The site on this PaaI family thioesterase poses a mixed chemical problem. Nonpolar side chains lie among charged and hydroxyl-bearing ones, beside strands whose backbone can form hydrogen bonds. A binder has to cover the oily parts without stranding polar groups away from water. Here the binder is a 94-residue minibinder, and each step mutates the template, the best design so far. All structures and outcomes are computed predictions, not laboratory measurements.

Target sequence: MKTLGAQLISITKGEVVISCTLNDTLTQQHGYFHAGVITSIADVACGYAALSTMPDGSDVLTVEFKTNFIRAAETDTIVAKGSVIKSGRTLTFCEGVVTNKAEDVIYATMQATMICLKPKL

Starting binder: DSSSSSKLLSFFKLFFALYEILLRLAEQVKERLRKNSGKKAKKSSKIYLYQMMRNFFRFLLSSFFNGGSISMSYHLTKEEFEAMKKLADDDDDN

The two are predicted to dock like this:
């Protein structure tokens, strides 16, 4: 019996690493991660990487992204790393990469733009 | 109609599984950021989770993979995001 789902591996200013372990519900066909899951995990990695650079109490939304699917994810675990490229006043630009656990096979790449929702006092 | 119900169940199982994953990630992020920054709590808003689930739903409807790309654009200004958030939080109903 294995623990299933995603786990936050690390979060530092401008970088988030998430792992996601395969189960039958998340696969598209017999051992492949569903492309929508890959995209969502990459989006989350980018969004929380952006959030880590925003003022306290801020919230984040995705403005846009593009995901390129490089290779089918035939693996037990994927790792998504979201990194801030530039943090502007309102918009934060991020890159995401989805790999195997060893980080030597790339399954998908993402470019994403996030917007900061400032807190109200 | 009723013969399609097992496909709908599989779709919702996947949808719900992703929802749980994203919710658990949001909780872990909140806890880690709280520890790193001291007393301040950064709560994942319902609107970000809703946005992500809405995007996942759109992807499932287009349901394709294998070397392609998926893009999403959301060109509202910050002020328009705030207005949409207010409308989602409290509708004017009678």
């Amino acid at each position: 019996m294995k623990t299933l789902g995603a786990q936050l591996i690390s979060i530092t200013k401008g970088e988030v690493v998430i792992s996601c372990t395969l189960n039958d519900t998340l696969t598209q066909q017999h051992g492949y991660f569903h492309a929508g899951v890959i995209t969502s995990i990459a989006d989350v990695a980018c969004g929380y990487a952006a959030l880590s650079t925003m003022p306290d109490g801020s919230d984040v939304l995705t403005v846009e992204f593009k995901t390129n699917f490089i290779r089918a994810a035939e693996t037990d675990t994927i790792v998504a790393k979201g990194s801030v490229i530039k943090s502007g006043r309102t918009l934060t630009f991020c890159e995401g990469v989805v790999t195997n656990k060893a980080e030597d096979v790339i399954y998908a790449t993402m470019q994403a733009t996030m917007i900061c929702l400032k807190p109200k006092l | 109609d009723s013969s399609s119900s097992s496909k709908l169940l599989s779709f919702f199982k996947l949808f719900f599984a992703l929802y749980e994953i994203l919710l658990r990630l949001a909780e872990q992020v909140k806890e880690r950021l709280r520890k790193n920054s001291g007393k301040k709590a950064k709560k994942s808003s319902k609107i970000y989770l809703y946005q992500m689930m809405r995007n996942f739903f759109r992807f499932l409807l287009s349901s394709f993979f294998n070397g392609g790309s998926i893009s999403m654009s959301y060109h509202l200004t910050k002020e328009e995001f705030e207005a949409m958030k207010k409308l989602a939080d409290d509708d004017d109903d009678n």

## Step 1: Position 48

Problem: What does Tyr48Gln do in the binder's second helix?

Solution: The predicted effect is negative. The tyrosine packs against target Gly47, Tyr48 and Val60 and hydrogen-bonds to the backbone of Asp43. With glutamine, the binder cannot be placed reliably. A flexible amide probably makes a poor substitute for a broad ring on this nonpolar patch.

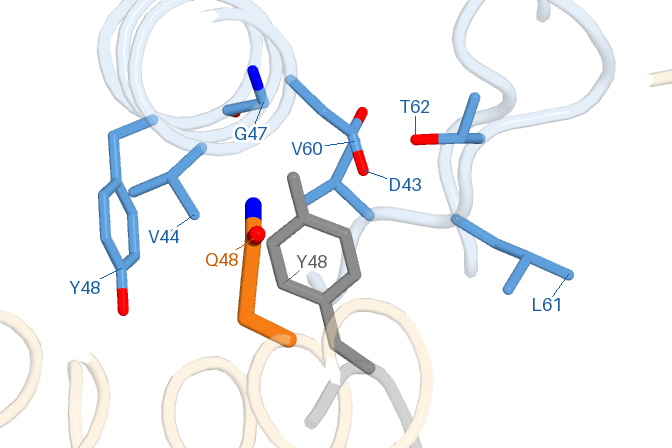
Tyr48Gln near target Asp43, Gly47, Tyr48 and Val60, with the old side chain gray, the new one orange and target residues blue. Dashes in these pictures mark polar contacts in a single prediction; a bond that most other predictions lack is treated as absent in the text.

## Step 2: Position 65

Problem: How does Phe65Ser, later in the same helix, fare?

Solution: The predicted effect is neutral. Neither side chain touches the target consistently, which may be why the ring is dispensable. Binder Leu33 picks up target Leu51 and binder Tyr74 picks up Thr62, but the template stays.

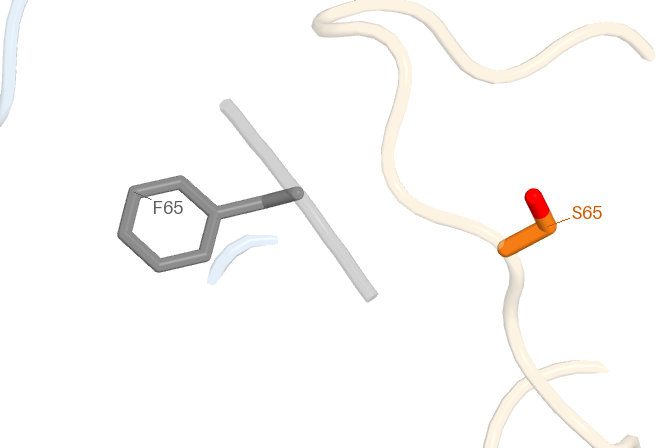
Phe65Ser, with the old binder overlaid on the new pose and no target residue near enough to draw.

## Step 3: Second and third helices

Problem: What follows from Tyr48Ser/Glu82Ile?

Solution: The predicted effect is negative, and the binder's placement becomes uncertain. Binder Glu82 has no lasting target contact to lose, whereas serine is too short to cover the tyrosine's patch around target Gly47 and Val60. Position 48 is the likelier cause, though the mutations are not separated.

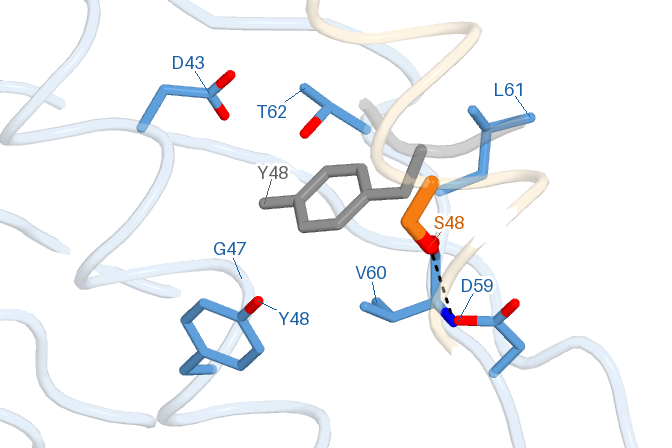
Tyr48Ser near target Asp43, Gly47, Tyr48 and Val60.

## Step 4: The strand

Problem: Met72Ile/Ser73Thr puts β-branched residues in the binder's strand. What happens?

Solution: The prediction is essentially unchanged. Neither original residue holds a steady contact. Ile72 now packs on target Phe65 and pairs with its backbone, while Thr73 meets Glu64. Such residues generally suit strands, yet the new contacts bring no clear benefit and the pair is dropped.

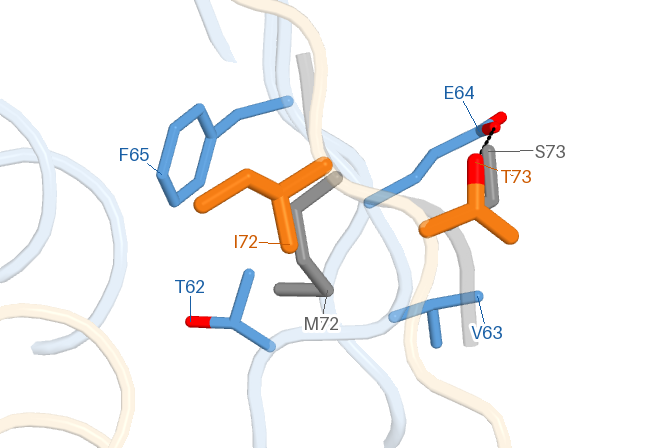
Met72Ile/Ser73Thr beside target Val63, Glu64 and Phe65.

## Step 5: Two helices and a loop

Problem: How does Ala26Thr/Val29Ala/Lys42Thr/Tyr48Gln compare with the template?

Solution: Its predicted effect is negative, with no dependable pose. In the template, binder Val29 packs on target Leu8 and Tyr48, while Ala26 and Lys42 only graze Tyr48 and Gly57, respectively. Alanine offers less nonpolar surface than valine, but Tyr48Gln is unfavorable alone, so the other mutations cannot be judged.

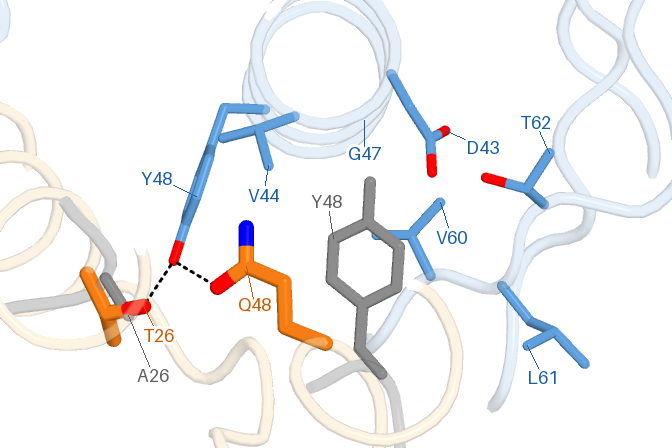
Tyr48Gln and Ala26Thr, with target Val44, Gly47, Tyr48 and Val60.

## Step 6: Position 69

Problem: What comes of Ser69Thr, in the loop before the binder's strand?

Solution: The predicted effect is strongly positive, and this becomes the template. Serine has no stable contact, but threonine packs against target Phe69. Its extra methyl group plausibly suits the ring and may steady the loop.

Contacts also shift elsewhere: binder Ile21 trades target Gly5 for Leu4, binder Tyr48 gains Val44, and Phe56 gains Val37. The benefit may therefore involve the seating of the whole binder.

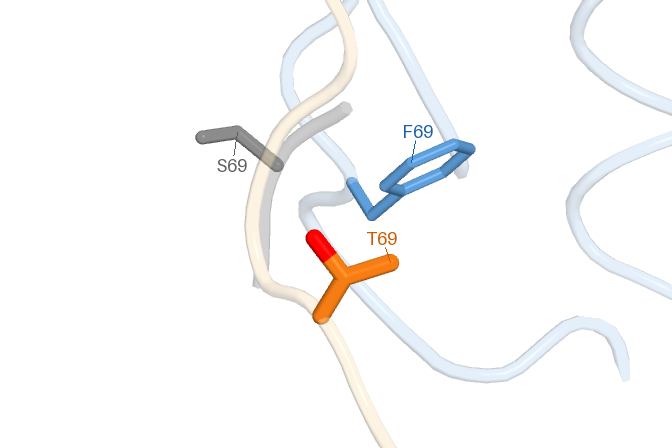
Ser69Thr beside target Phe69, with the old binder overlaid on the new pose.

## Step 7: First and second helices

Problem: What is the result of Leu22Ile/Leu25Phe/Val29Lys/Met52Phe?

Solution: The predicted effect is strongly negative, and no reliable pose emerges. In the template, binder Leu22 and Met52 rest on target Val44, Leu25 on Ala6, Gln7, Leu8 and Ile18, and Val29 on Leu8 and Tyr48. Rigid rings may crowd this surface and lysine may bury a charge, but no single cause is isolated.

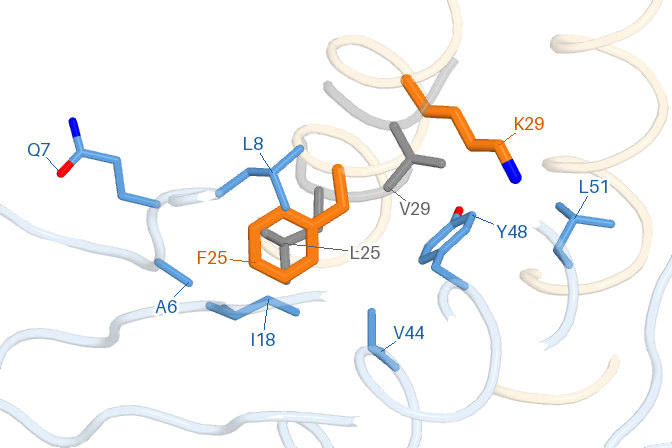
Leu25Phe and Val29Lys among target Ala6, Leu8, Ile18 and Tyr48.

## Step 8: The third helix

Problem: Does Lys85Ala/Asp89Glu, near the binder's C-terminus, matter?

Solution: The predicted effect is neutral, so the template stands. Binder position 85 loses a faint touch on target Leu117. The salt bridge from Asp89 to target Lys120 dwindles to a glancing contact with glutamate. Peripheral ion pairs often contribute little because water competes for them.

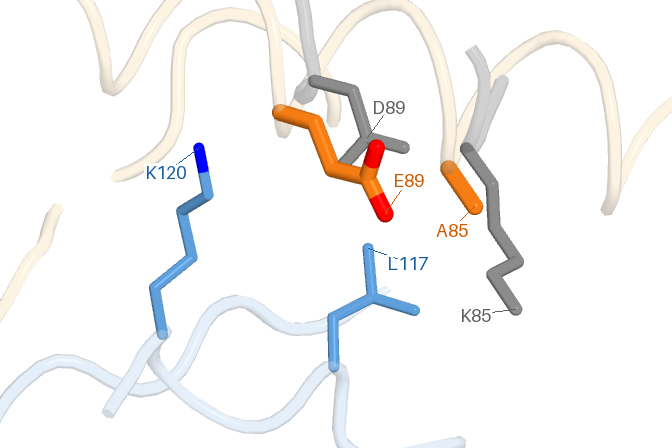
Asp89Glu and Lys85Ala near target Leu117 and Lys120.

## Step 9: Along the second helix

Problem: How does the binder respond to Tyr48His/Gln51Lys/Met52Asp/Leu60Lys?

Solution: A strongly negative effect is predicted, with the pose left unresolved. Besides the ring at binder position 48, the mutations replace Gln51, which packs on target Leu61 and Thr62 and bonds to the latter's backbone. Charges also replace Met52, on target Val44, and Leu60, on His34. Stripping water from so polar a face is probably costly.

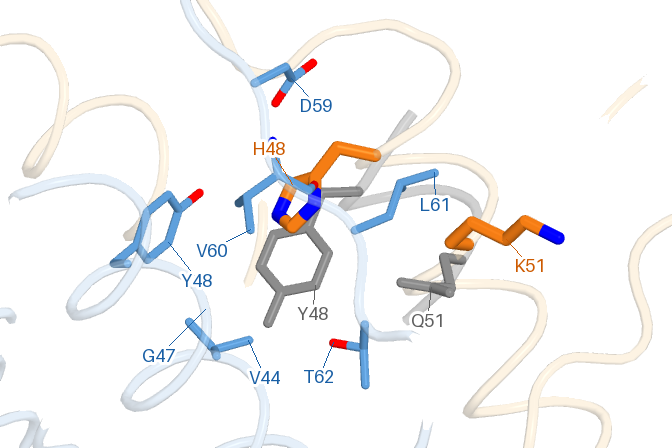
Tyr48His and Gln51Lys near target Gly47, Val60, Leu61 and Thr62.

## Step 10: Two glutamines

Problem: What does Gln28Phe/Gln51Leu do in the first and second helices?

Solution: The predicted effect is strongly negative, and the binder has no trustworthy placement. In the template, its Gln28 and Gln51 hydrogen-bond to the backbones of target Leu8 and Thr62, respectively, as well as packing there. Nonpolar side chains cannot make those bonds and may fit poorly, though either mutation could be responsible.

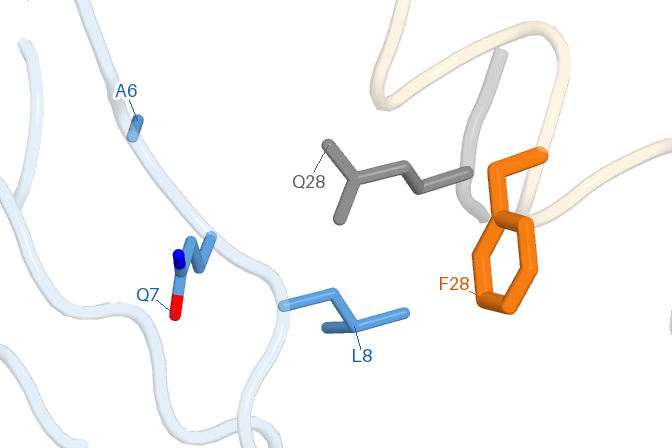
Gln28Phe beside target Ala6, Gln7 and Leu8.

## Step 11: Position 21

Problem: How does Ile21Glu fare in the first helix?

Solution: The predicted effect is negative. Isoleucine packs on target Leu4 and Ala6. Glutamate keeps both and adds Gly5, a salt bridge to Lys2 and a hydrogen bond to the Ala6 backbone. Nearby binder residues gain contacts too, while Tyr74 loses target Thr62. The contacts do not explain the decline; partly burying a carboxylate may cost more than it returns.

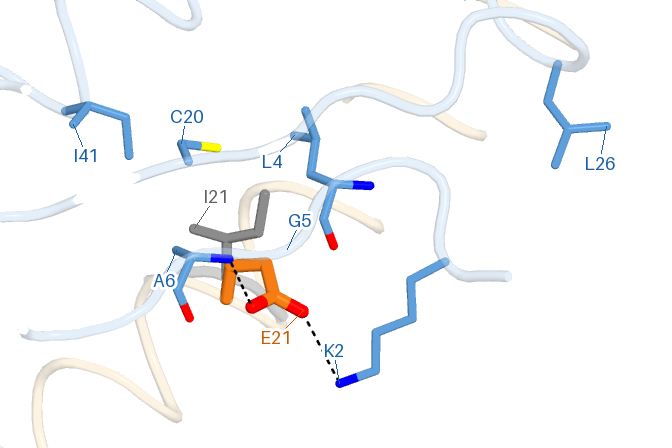
Ile21Glu near target Lys2, Leu4, Gly5 and Ala6.

## Step 12: Helices and their connecting loop

Problem: What results from Leu18Asp/Glu20Arg/Lys42Leu/Met52His?

Solution: Together they have a negative predicted effect. Binder position 18 swaps packing on target Ser40 for a hydrogen bond, and position 52 leaves Val44 to bond with Ser40 and Asp43. Leu42 packs on target Leu51, giving up lysine's bond to that backbone and its contacts with Asp56 and Gly57. Position 20 remains unengaged.

Binder Tyr48 also loses target Tyr48, and Phe59 moves from His34 and Ala35 to Phe65. The new polar bonds apparently fail to repay the disturbed packing.

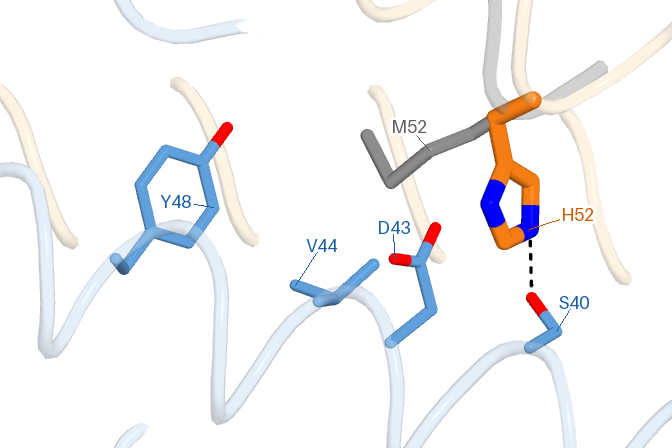
Met52His near target Ser40, Asp43 and Val44.

## Step 13: Positions 37 and 76

Problem: What does Ser37Phe/Leu76Ile do, in the first helix and just past the strand?

Solution: The predicted effect is positive, and both mutations enter the template. Binder Ser37 only brushes target Asp56, whereas phenylalanine lies against Thr12 and Lys13, perhaps using their nonpolar portions. Ile76 preserves leucine's packing and backbone pairing with target Val63.

Binder Lys39 and Asp92 gain bonds to the backbones of target Met54 and Lys120, while the Asp89 salt bridge disappears. The new ring is a plausible but unproven source of the gain.

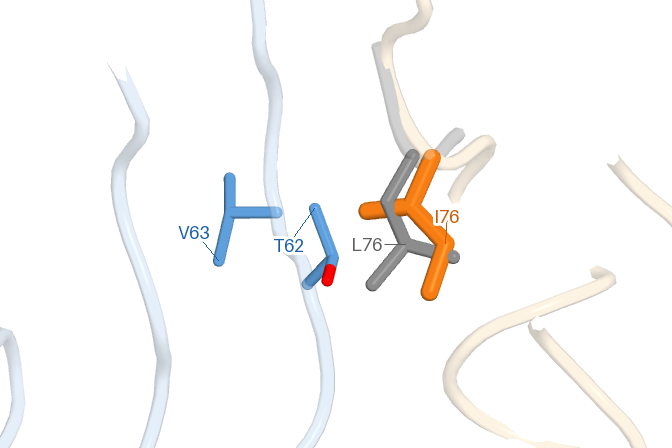
Leu76Ile beside target Thr62 and Val63.

## Step 14: A loop and the later helices

Problem: How does Lys39Arg/Tyr48Phe/Leu60Thr/Met84Tyr fare?

Solution: This set has a positive predicted effect and is carried forward. Binder Phe48 loses the hydrogen bonds to target Asp43 but still covers Val44, Gly47, Tyr48 and Val60. Given the earlier substitutions there, the nonpolar ring seems to matter more than the hydroxyl.

Arg39, with its multiple donors, keeps lysine's bond to the target Met54 backbone, adds one to Ser52 and packs on Asp56. Thr60 and Tyr84 retain contacts with target His34 and Leu61, respectively. Credit belongs to the set.

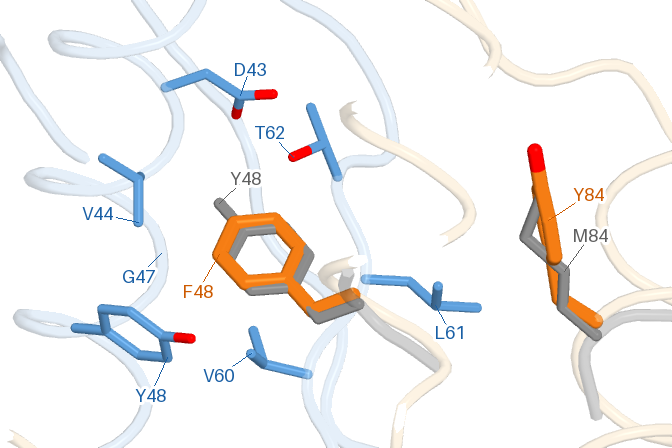
Tyr48Phe and Met84Tyr, with target Val44, Gly47, Tyr48, Val60 and Leu61.

## Step 15: Positions 18 and 76

Problem: What happens with Leu18Val/Ile76Leu, which shortens a first-helix residue and restores the original at 76?

Solution: The predicted effect is neutral, and the template is kept. Binder Val18 leaves target Ser40 and merely skims Val37. Leu76 holds target Val63 as isoleucine does, suggesting that either serves and that Phe37 matters more in step 13.

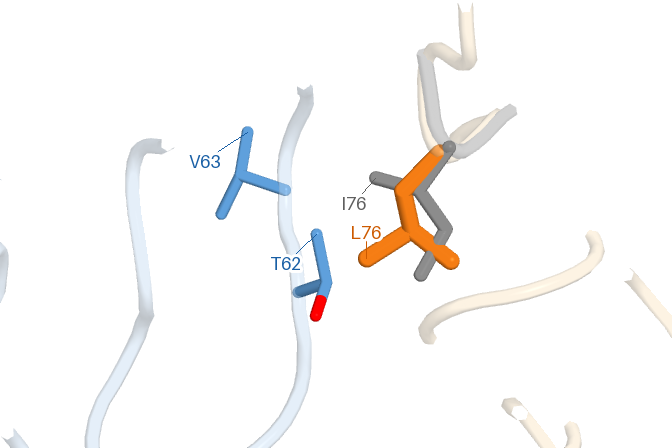
Ile76Leu beside target Thr62 and Val63.

## Step 16: Two helices and the loop before the strand

Problem: What is the effect of Gln28Glu/Phe56Ala/Phe59Met/Ile70Tyr?

Solution: It is predicted to be positive, giving a new template. Binder Glu28 still packs on target Leu8 without the backbone bond, so that bond appears dispensable. Ala56 gives up target Gly36 and Val37 and scarcely reaches Ser40. Flexible Met59 keeps target Phe65 and adds Gly36 and Thr39, while Tyr70 preserves backbone pairing with Phe69.

The backbones of binder Lys46 and Ile47 now bond to target Asp59. Removing the bulky rings may let the second helix settle better, though no mutation is isolated.

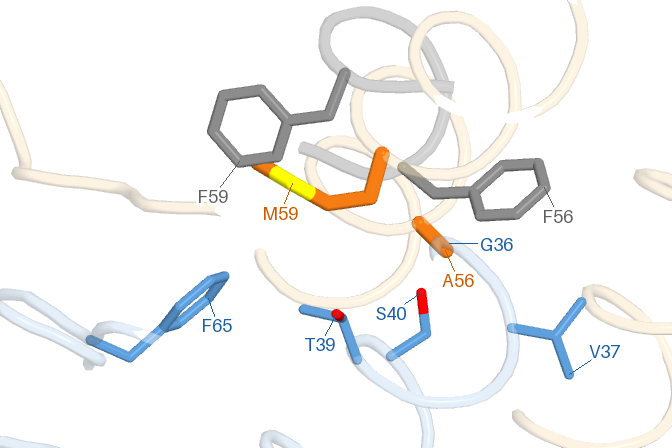
Phe59Met and Phe56Ala near target Gly36, Val37, Thr39, Ser40 and Phe65.

## Step 17: First helix and strand

Problem: What does Leu9Val/Tyr74Phe change?

Solution: The predicted effect is neutral, and neither mutation is kept. Binder position 9 has no persistent contact either way. Phe74 retains packing on target Thr62 and Phe65 and backbone pairing with Phe65, and adds Val63. The hydroxyl seems unnecessary.

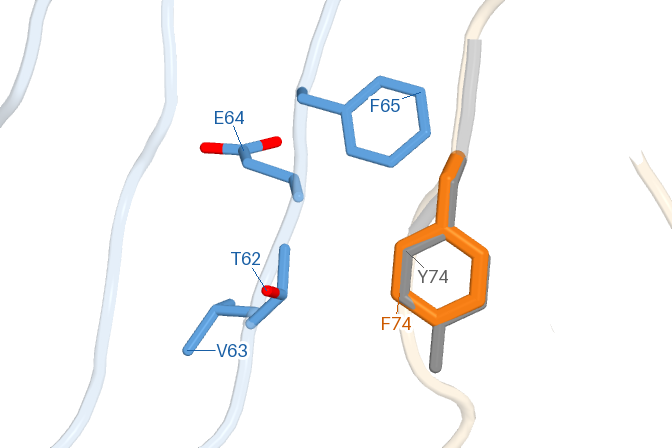
Tyr74Phe beside target Thr62, Val63 and Phe65.

## The resulting design

The best design combines the mutations of steps 6, 13, 14 and 16. It is predicted to be far better than the start, with a confidently modelled interface.

Final binder: DSSSSSKLLSFFKLFFALYEILLRLAEEVKERLRKNFGRKAKKSSKIFLYQMMRNAFRMTLSSFFNGGTYSMSYHITKEEFEAYKKLADDDDDN

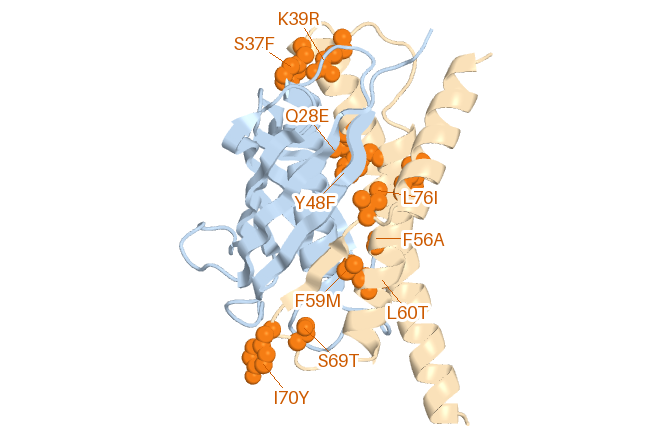
The final complex, with the target pale blue, the binder pale orange and side chains that differ from the start shown as orange spheres.

## What this target wants

The predictions favor a nonpolar aromatic ring at binder position 48, over target Val44, Gly47, Tyr48 and Val60. Around it, the best design keeps aliphatic residues at 21, 25 and 29 against the target's Ala6 to Leu8 stretch, methionine at 52 on Val44, and glutamine at 51 bonded to the Thr62 backbone.

Threonine at binder position 69, against target Phe69, is the clearest single gain. Binder residues 70 to 76 pair with the target's backbone from Phe69 to Val63, accepting either tyrosine or phenylalanine at 74 and leucine or isoleucine at 76. Phe37, Arg39, Ala56 and Met59 are favored as members of improving sets.

The predictions disfavor small or polar residues at 48, glutamate at 21, clusters of charge on the packing faces, and making both 28 and 51 nonpolar. Added hydrogen bonds and salt bridges do not by themselves improve predicted binding here, so preserving the nonpolar fit comes first.